Recognition of a Fic/DOC family protein by a minibinder

The target is a Fic/DOC family protein from Propionibacterium.

Target sequence: MTVEITWEQCQRIYSQQVHAGLLLDEGKLRGALCAPFLGFDGHEAHPTLPGKAAKLIAAVATAHAYRDGNKRLAWHLGVAFLELNGLLVVAEQEDAANAVLMVVMNVWRNEELAEWLIEHTEMIRAE

Starting binder sequence: MSAREMKRELRIFMRNVFRLVLEILMKLKKDGSKEAEKEAAEVKAIYMVIYRAYRKAMDILSQ

Structure prediction before any mutation:
């Protein structure tokens, strides 16, 4: 069962990890948070965890919901989403920033980011 | 050279390629002309060819 990022978790992450500016459009942010979980007639648009994370990152990074810090928020939300679902992101900060920029600049589609996430995540050991 | 070492070297190479491509794309975006937009599209296409070759090499090395 997939654990979703809540509105409250998103706001906490922004205030704690980003804290860069003013929320300009709450509706766009809520839409971006829901986008990974959209489906039709019982079929998910993004059926894998890396695919959901890639969509979440892309949607938040490009929604321009905040005046500033949208790419940082997107990354932190993607990491948090994967951790909630048992996957630890293991990547150098520069590589992570570059992966997000590839999507924002339309060099990568979500599929390329999902491929990158597969290569840079590990299962969290149960304890 | 081991597969692990070759994969590491390829990642470093691709990181450097990406830095250069980003610098070029940022300069073209700052220009903003229609010619710069066309050049940016060409640079992105070239990068994606290189990226796909890199991905194929990484898959082979992971076998």
């Amino acid at each position: 069962m997939t654990v979703e990022i809540t509105w409250e978790q998103c706001q906490r992450i922004y205030s704690q990890q980003v804290h860069a500016g003013l929320l300009l459009d709450e509706g766009k942010l809520r839409g971006a948070l829901c986008a990974p979980f959209l489906g039709f007639d019982g079929h998910e648009a993004h059926p894998t965890l890396p695919g959901k994370a890639a969509k979440l990152i892309a949607a938040v990074a490009t929604a321009h919901a905040y005046r500033d810090g949208n790419k940082r928020l997107a990354w932190h939300l993607g990491v948090a989403f994967l951790e909630l679902n048992g996957l630890l992101v293991v990547a150098e900060q520069e590589d992570a920033a570059n992966a997000v920029l590839m999507v924002v600049m339309n060099v990568w589609r979500n599929e390329e980011l999902a491929e990158w996430l597969i290569e840079h995540t590990e299962m969290i050991r149960a304890e | 050279m081991s597969a692990r070492e070759m994969k590491r070297e390829l990642r470093i190479f691709m990181r450097n390629v990406f830095r250069l491509v980003l610098e070029i794309l940022m300069k073209l975006k700052k220009d903003g002309s229609k010619e710069a937009e066309k050049e940016a599209a060409e640079v992105k296409a070239i990068y994606m060819v290189i990226y796909r070759a890199y991905r194929k090499a990484m898959d082979i090395l992971s076998q």

All structures and binding outcomes here are computed predictions, and none comes from a laboratory measurement.

The first trial makes the binder replacements Lys30Ala in helix 1 and Ile46Gly in helix 2. The thing to know about this pair is that it strengthens the predicted interaction. The starting binder cannot be placed reliably on the target, whereas the variant can. Neither new residue keeps a contact with the target, so the benefit may be indirect, perhaps through how the helices settle together. Both are carried forward in the running best.

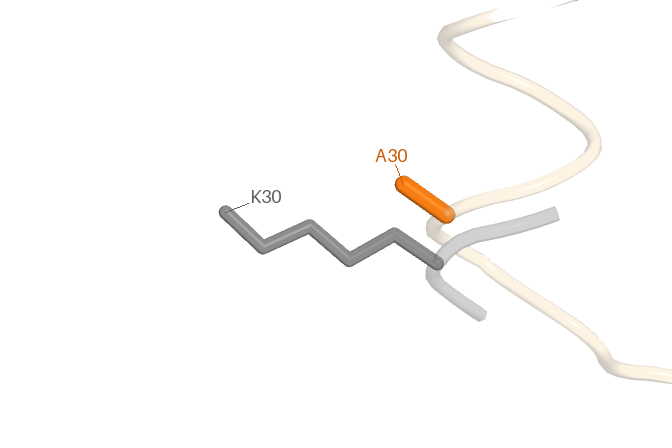
Lys30Ala, with the old side chain gray and the new one orange; target residues, blue in the close-ups, are too distant to appear here. Here and below, any dashes link polar atoms that lie close in one sampled model; the text goes by what most predictions agree on, which may be fewer bonds.

The second trial sets Leu22Gln and Tyr47Phe against the running best, and the prediction is far worse. Leu22 in helix 1 rests on the target's Asn98, Leu101 and Met102, and Tyr47 in helix 2 on the target's Met102 and Val107. The variant has no dependable placement. Glutamine brings a polar amide to a largely nonpolar patch and phenylalanine lacks the tyrosine hydroxyl, so either could be responsible.

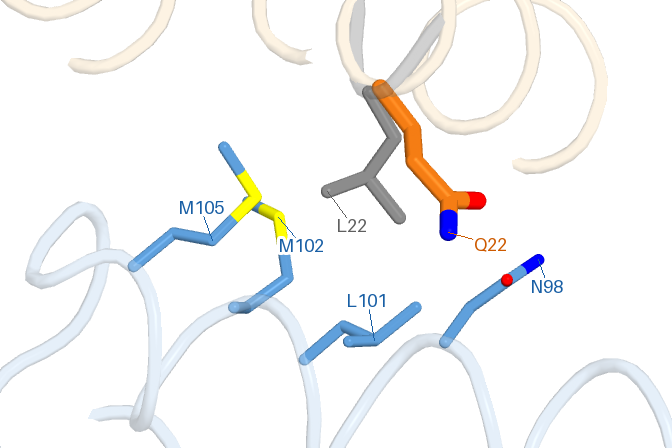
Leu22Gln, overlaid on the earlier pose, with target Asn98, Leu101, Met102 and Met105.

Engineered into the running best in the third trial, Arg15Phe, Met26Thr and Tyr54Lys greatly loosen predicted binding. Beforehand, binder Arg15 forms a salt bridge with target Asp95, Met26 lies against target Met105, and Tyr54 grazes target Glu119. Afterward, no clear binding mode remains. Losing a charge pair and shortening a nonpolar side chain are plausible costs, but their effects cannot be separated.

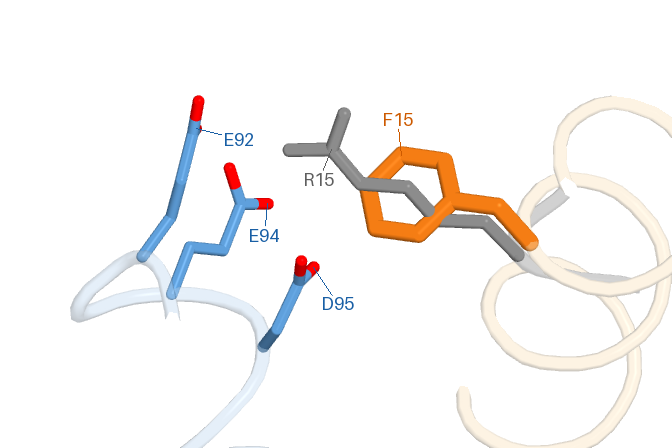
Arg15Phe, with target Glu92, Glu94 and Asp95.

The fourth trial combines Arg15Asn and Phe18Glu in helix 1. The point to note is that they sharply weaken the modelled interaction, leaving the binder's position uncertain. The arginine that pairs with target Asp95 is gone, as is the ring that covers target Asn98, Ala99, Met102 and Trp108. A carboxylate probably suits this partly nonpolar site poorly, especially with acidic target residues nearby.

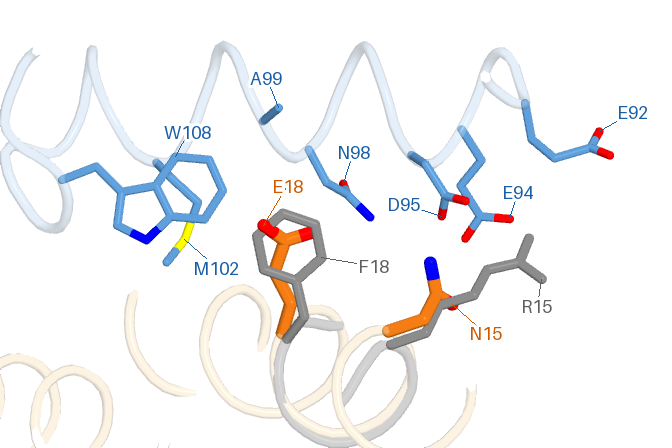
Phe18Glu and Arg15Asn, overlaid on the earlier pose, with target residues including Asp95, Asn98, Met102 and Trp108.

In the fifth trial, Lys44Glu with Tyr47Lys is computed to be far worse than the running best. Binder Lys44 hydrogen-bonds to the backbone of target Met105 and leans on target Val107, which the binder's Tyr47 also touches. The variant finds no reliable orientation. Glutamate cannot donate that hydrogen bond, and lysine at position 47 trades a broad ring for a charge, so both may contribute.

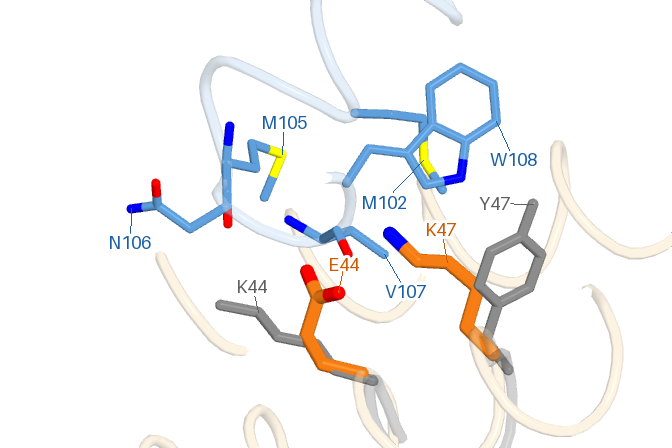
Tyr47Lys and Lys44Glu, overlaid on the earlier pose, with target Met102, Met105, Asn106, Val107 and Trp108.

Introduced alone in the sixth trial, Met48Arg greatly loosens predicted binding. The methionine, in helix 2, lies against target Glu112, while the arginine variant cannot be placed with confidence. Although arginine might seem a natural partner for glutamate, the site may prefer an uncharged chain, possibly because target Arg109 is also close.

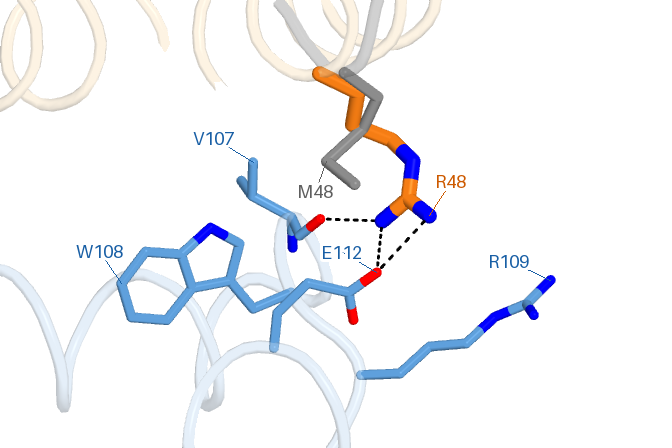
Met48Arg, with target Val107, Trp108, Arg109 and Glu112.

The seventh trial makes Leu25Lys and Tyr47Ile, and the thing to know is that the predicted interaction becomes much weaker. Binder Leu25 only brushes target Met105 and Val107, while Tyr47 sits on target Met102 and Val107. No dependable arrangement survives the change. A charge beside this nonpolar surface could be costly, as could a branched side chain without the ring's reach.

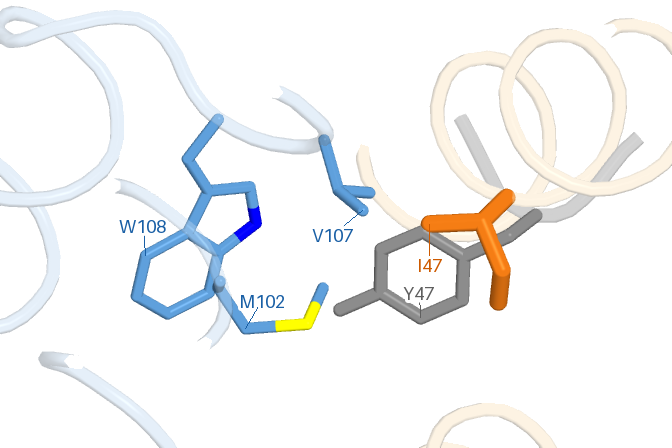
Tyr47Ile, overlaid on the earlier pose, with target Met102, Val107 and Trp108.

The eighth trial sets Leu22Pro against the running best, and the prediction is far better. Proline touches the same target residues as leucine: Asn98, Leu101 and Met102. Around it, binder Val21 gains contact with target Met102 and Val107, and Phe18 takes over from Arg15 in pressing against target Asp95. Proline tends to bend or disrupt a helix, and here it may let its neighbours sit more closely. Pro22 joins the running best.

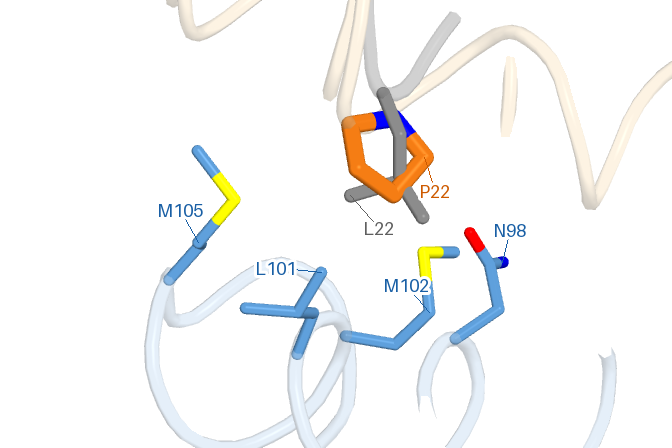
Leu22Pro, with target Asn98, Leu101, Met102 and Met105.

Built into this design in the ninth trial, Phe18Asn roughly preserves predicted binding. The ring's broad contact with target Asp95, Asn98, Ala99, Met102 and Trp108 dwindles to a light touch, and binder Arg19 loses its salt bridge to target Asp95. Binder Arg15 and Tyr54 settle against target Asp95 and Glu119 respectively, which may compensate. The running best keeps Phe18.

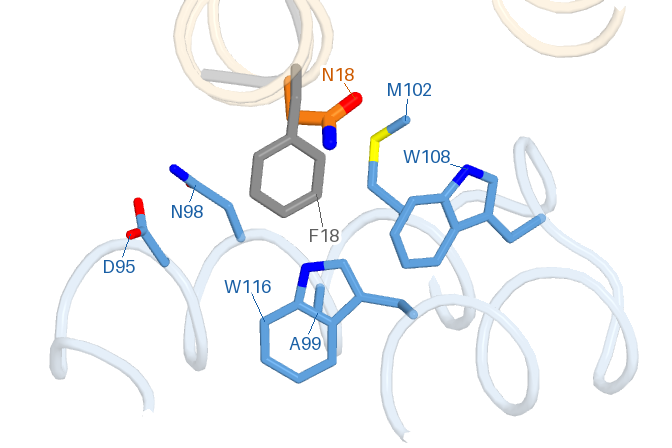
Phe18Asn, with target residues including Asp95, Asn98, Met102 and Trp108.

The tenth trial pairs Pro22Leu with Lys56Arg. The main finding is that they greatly weaken the modelled interaction. Position 22 keeps its partners, but binder Phe18 and Arg19 lose their contacts with target Asp95, and Val21 leaves target Met102. Neither side chain at position 56 steadily touches the target. Since this partly reverses the eighth trial, the return to leucine is the likelier cause.

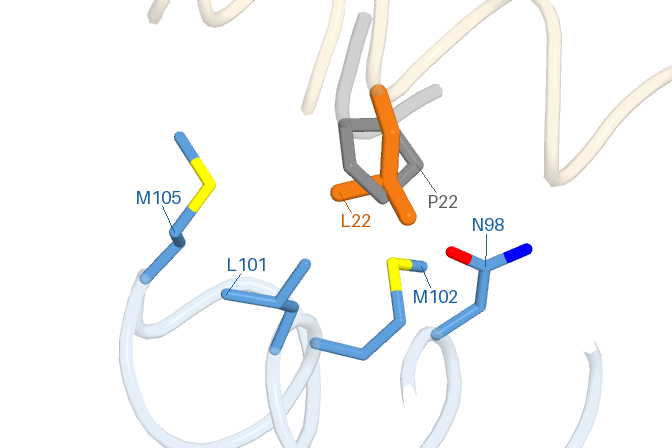
Pro22Leu, with target Asn98, Leu101, Met102 and Met105.

In the eleventh trial, Arg15Leu, Arg19Lys and Lys44Tyr are together computed to be far worse than the running best. Both arginines form salt bridges with target Glu92 and Asp95, and Lys44 bonds to the backbone of target Met105. The variant has no settled position. Removing positive charge at position 15 or disturbing the backbone bond could explain this, though no replacement is isolated.

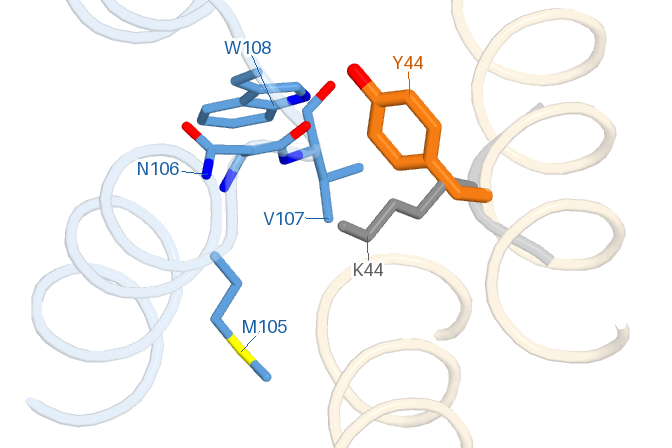
Lys44Tyr, overlaid on the earlier pose, with target Met105, Asn106, Val107 and Trp108.

Engineered into helix 2 in the twelfth trial, Arg55Leu loosens predicted binding. The arginine lies along target Glu115 and forms salt bridges with it and with target Glu119. Leucine only skims Glu115, so the loss of charge pairing is the probable cause.

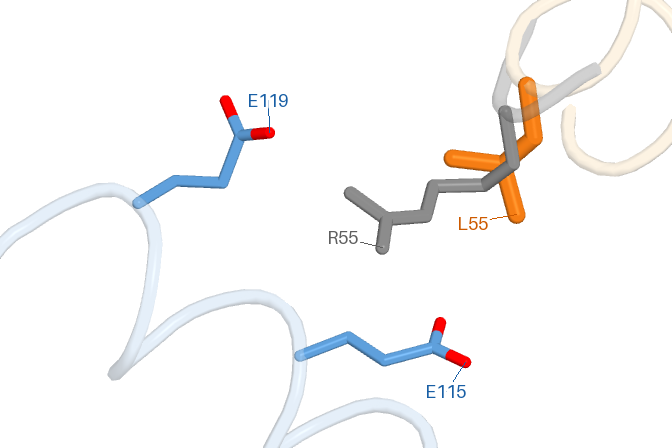
Arg55Leu, with target Glu115 and Glu119.

The thirteenth trial combines Phe18Leu, Val21Trp and Tyr51Arg. The thing to know is that they severely weaken the predicted interaction, and no reliable complex emerges. In the running best, Phe18 and Val21 both meet target Met102, while Tyr51 rests on target Glu112 and hydrogen-bonds to target Glu115. Tryptophan may be too bulky for the valine's space, or the loss of either original ring may matter.

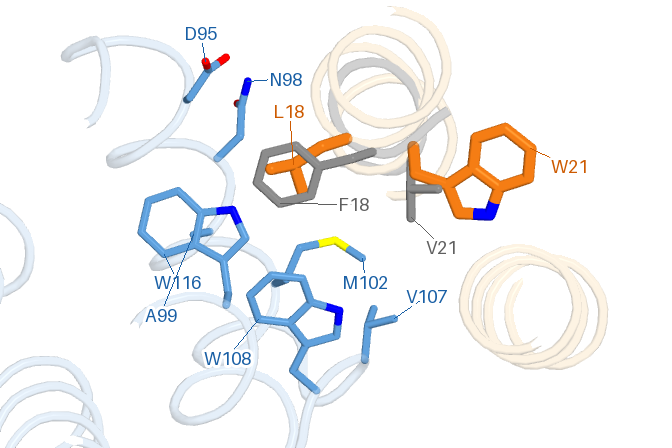
Phe18Leu and Val21Trp, with target residues including Asn98, Met102, Val107 and Trp108.

The fourteenth trial sets Phe18Asn, Arg19Lys and Pro22Leu against the running best, and the prediction is far better. Asn18 retains only target Met102 from the ring's partners. Lys19 pairs with target Glu94 in place of Glu92 and Asp95, and Leu22 reaches target Met105 as well as Asn98, Leu101 and Met102. Binder Arg15 gains packing against target Asp95 and Tyr51 against target Trp108, while binder Val21 and Leu25 lose nonpolar contacts.

All three replacements are carried forward. Phe18Asn alone is neutral, and leucine at position 22 fares worse than proline while Phe18 is present, so the positions appear to be coupled. One reading is that a smaller residue at 18 lets the leucine seat properly.

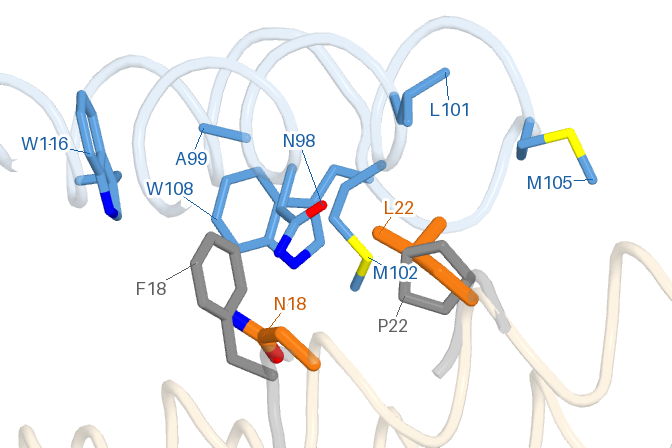
Phe18Asn and Pro22Leu, with target residues including Asn98, Leu101, Met102, Met105 and Trp108.

Introduced into the new running best in the fifteenth trial, Arg55Lys leaves predicted binding about the same. Lysine still lies along target Glu115 and pairs with target Glu119, though the salt bridge to Glu115 is lost. Together with the leucine result, this suggests that positive charge matters more than which residue supplies it. Arg55 stays.

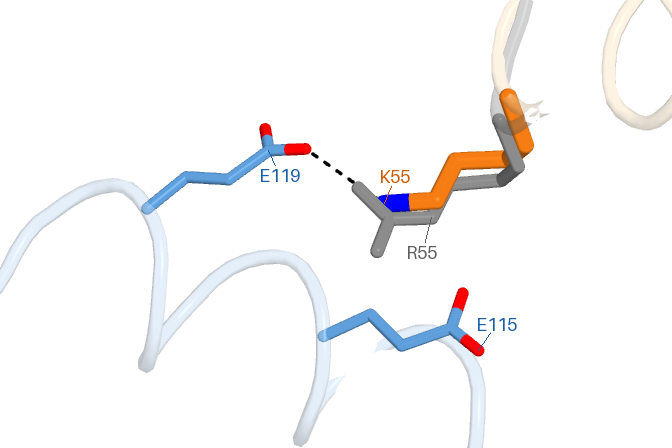
Arg55Lys, with target Glu115 and Glu119.

The sixteenth trial makes Leu22Val, and the point to note is that it weakens the modelled interaction. Valine keeps target Asn98, Leu101 and Met102 but falls short of Met105. Binder Leu25 and Met26 take up contact with that methionine, apparently without making up for the leucine's reach. Leu22 stays.

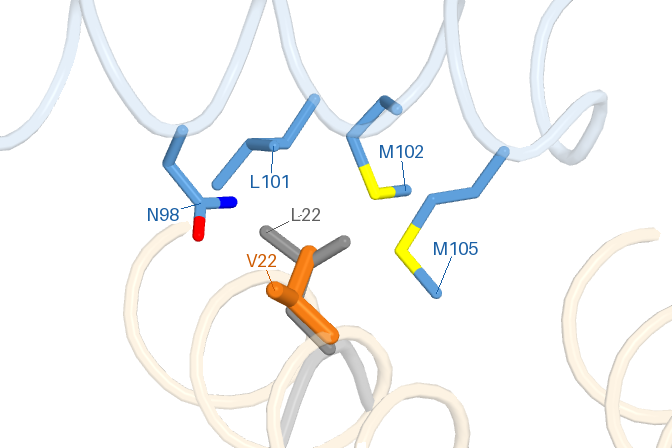
Leu22Val, with target Asn98, Leu101, Met102 and Met105.

In the seventeenth trial, Arg15Lys, Lys19Arg and Arg52Lys are computed to be about equivalent to the running best. Lys15 still touches target Asp95 but shifts its salt bridge to target Glu92. Arg19 merely grazes target Glu94 and Asn98. Position 52 loses its salt bridges to target Glu112 and Glu115, but also its closeness to the like charge of target Arg109. These effects may offset one another, and the replacements are not kept.

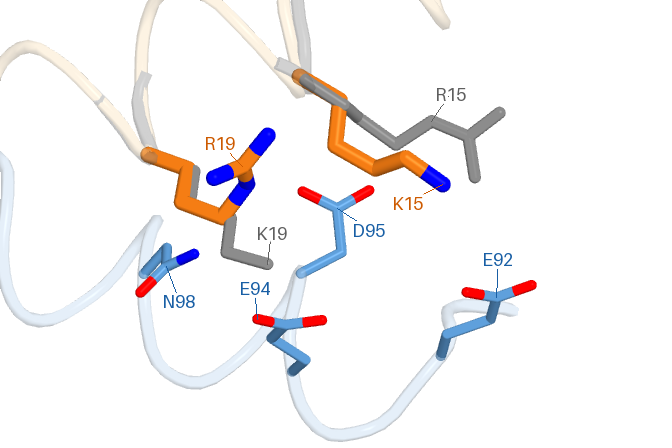
Arg15Lys and Lys19Arg, with target Glu92, Glu94, Asp95 and Asn98.

The best design overall is that of the fourteenth trial, predicted to bind far better than the start. It carries Phe18Asn, Arg19Lys, Lys30Ala and Ile46Gly, with the original leucine restored at position 22.

Final binder sequence: MSAREMKRELRIFMRNVNKLVLEILMKLKADGSKEAEKEAAEVKAGYMVIYRAYRKAMDILSQ

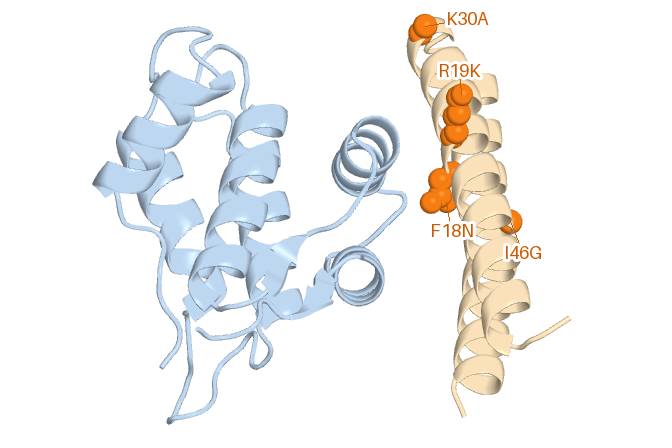
The final complex, with the target pale blue, the binder pale orange and side chains that differ from the start as orange spheres.

The predictions favor a binder that covers the target's nonpolar patch of Leu101, Met102, Met105, Val107 and Trp108. On binder helix 1, the best combination has leucine at 22 with asparagine at 18. Valine at 22 does less well in that setting, and proline outperforms leucine when position 18 is phenylalanine. On helix 2, Tyr47 covers the patch and hydrogen-bonds to target Trp108, Tyr51 adds a ring and a hydrogen bond to target Glu115, and Lys44 bonds to the target backbone, although none of these is tested alone. Small residues at binder positions 30 and 46 help as a pair without steady contact.

Around the patch, the predictions favor positive charge, with binder positions 15 and 19 facing target Glu92, Glu94 and Asp95, and position 55 facing target Glu115 and Glu119. Lysine and arginine both appear acceptable there. The clearest binder choices to avoid are arginine in place of Met48 and leucine in place of Arg55. The combined replacements also caution against removing the charge at 15, giving up Lys44 or Tyr47, and pointing new charges into the nonpolar patch.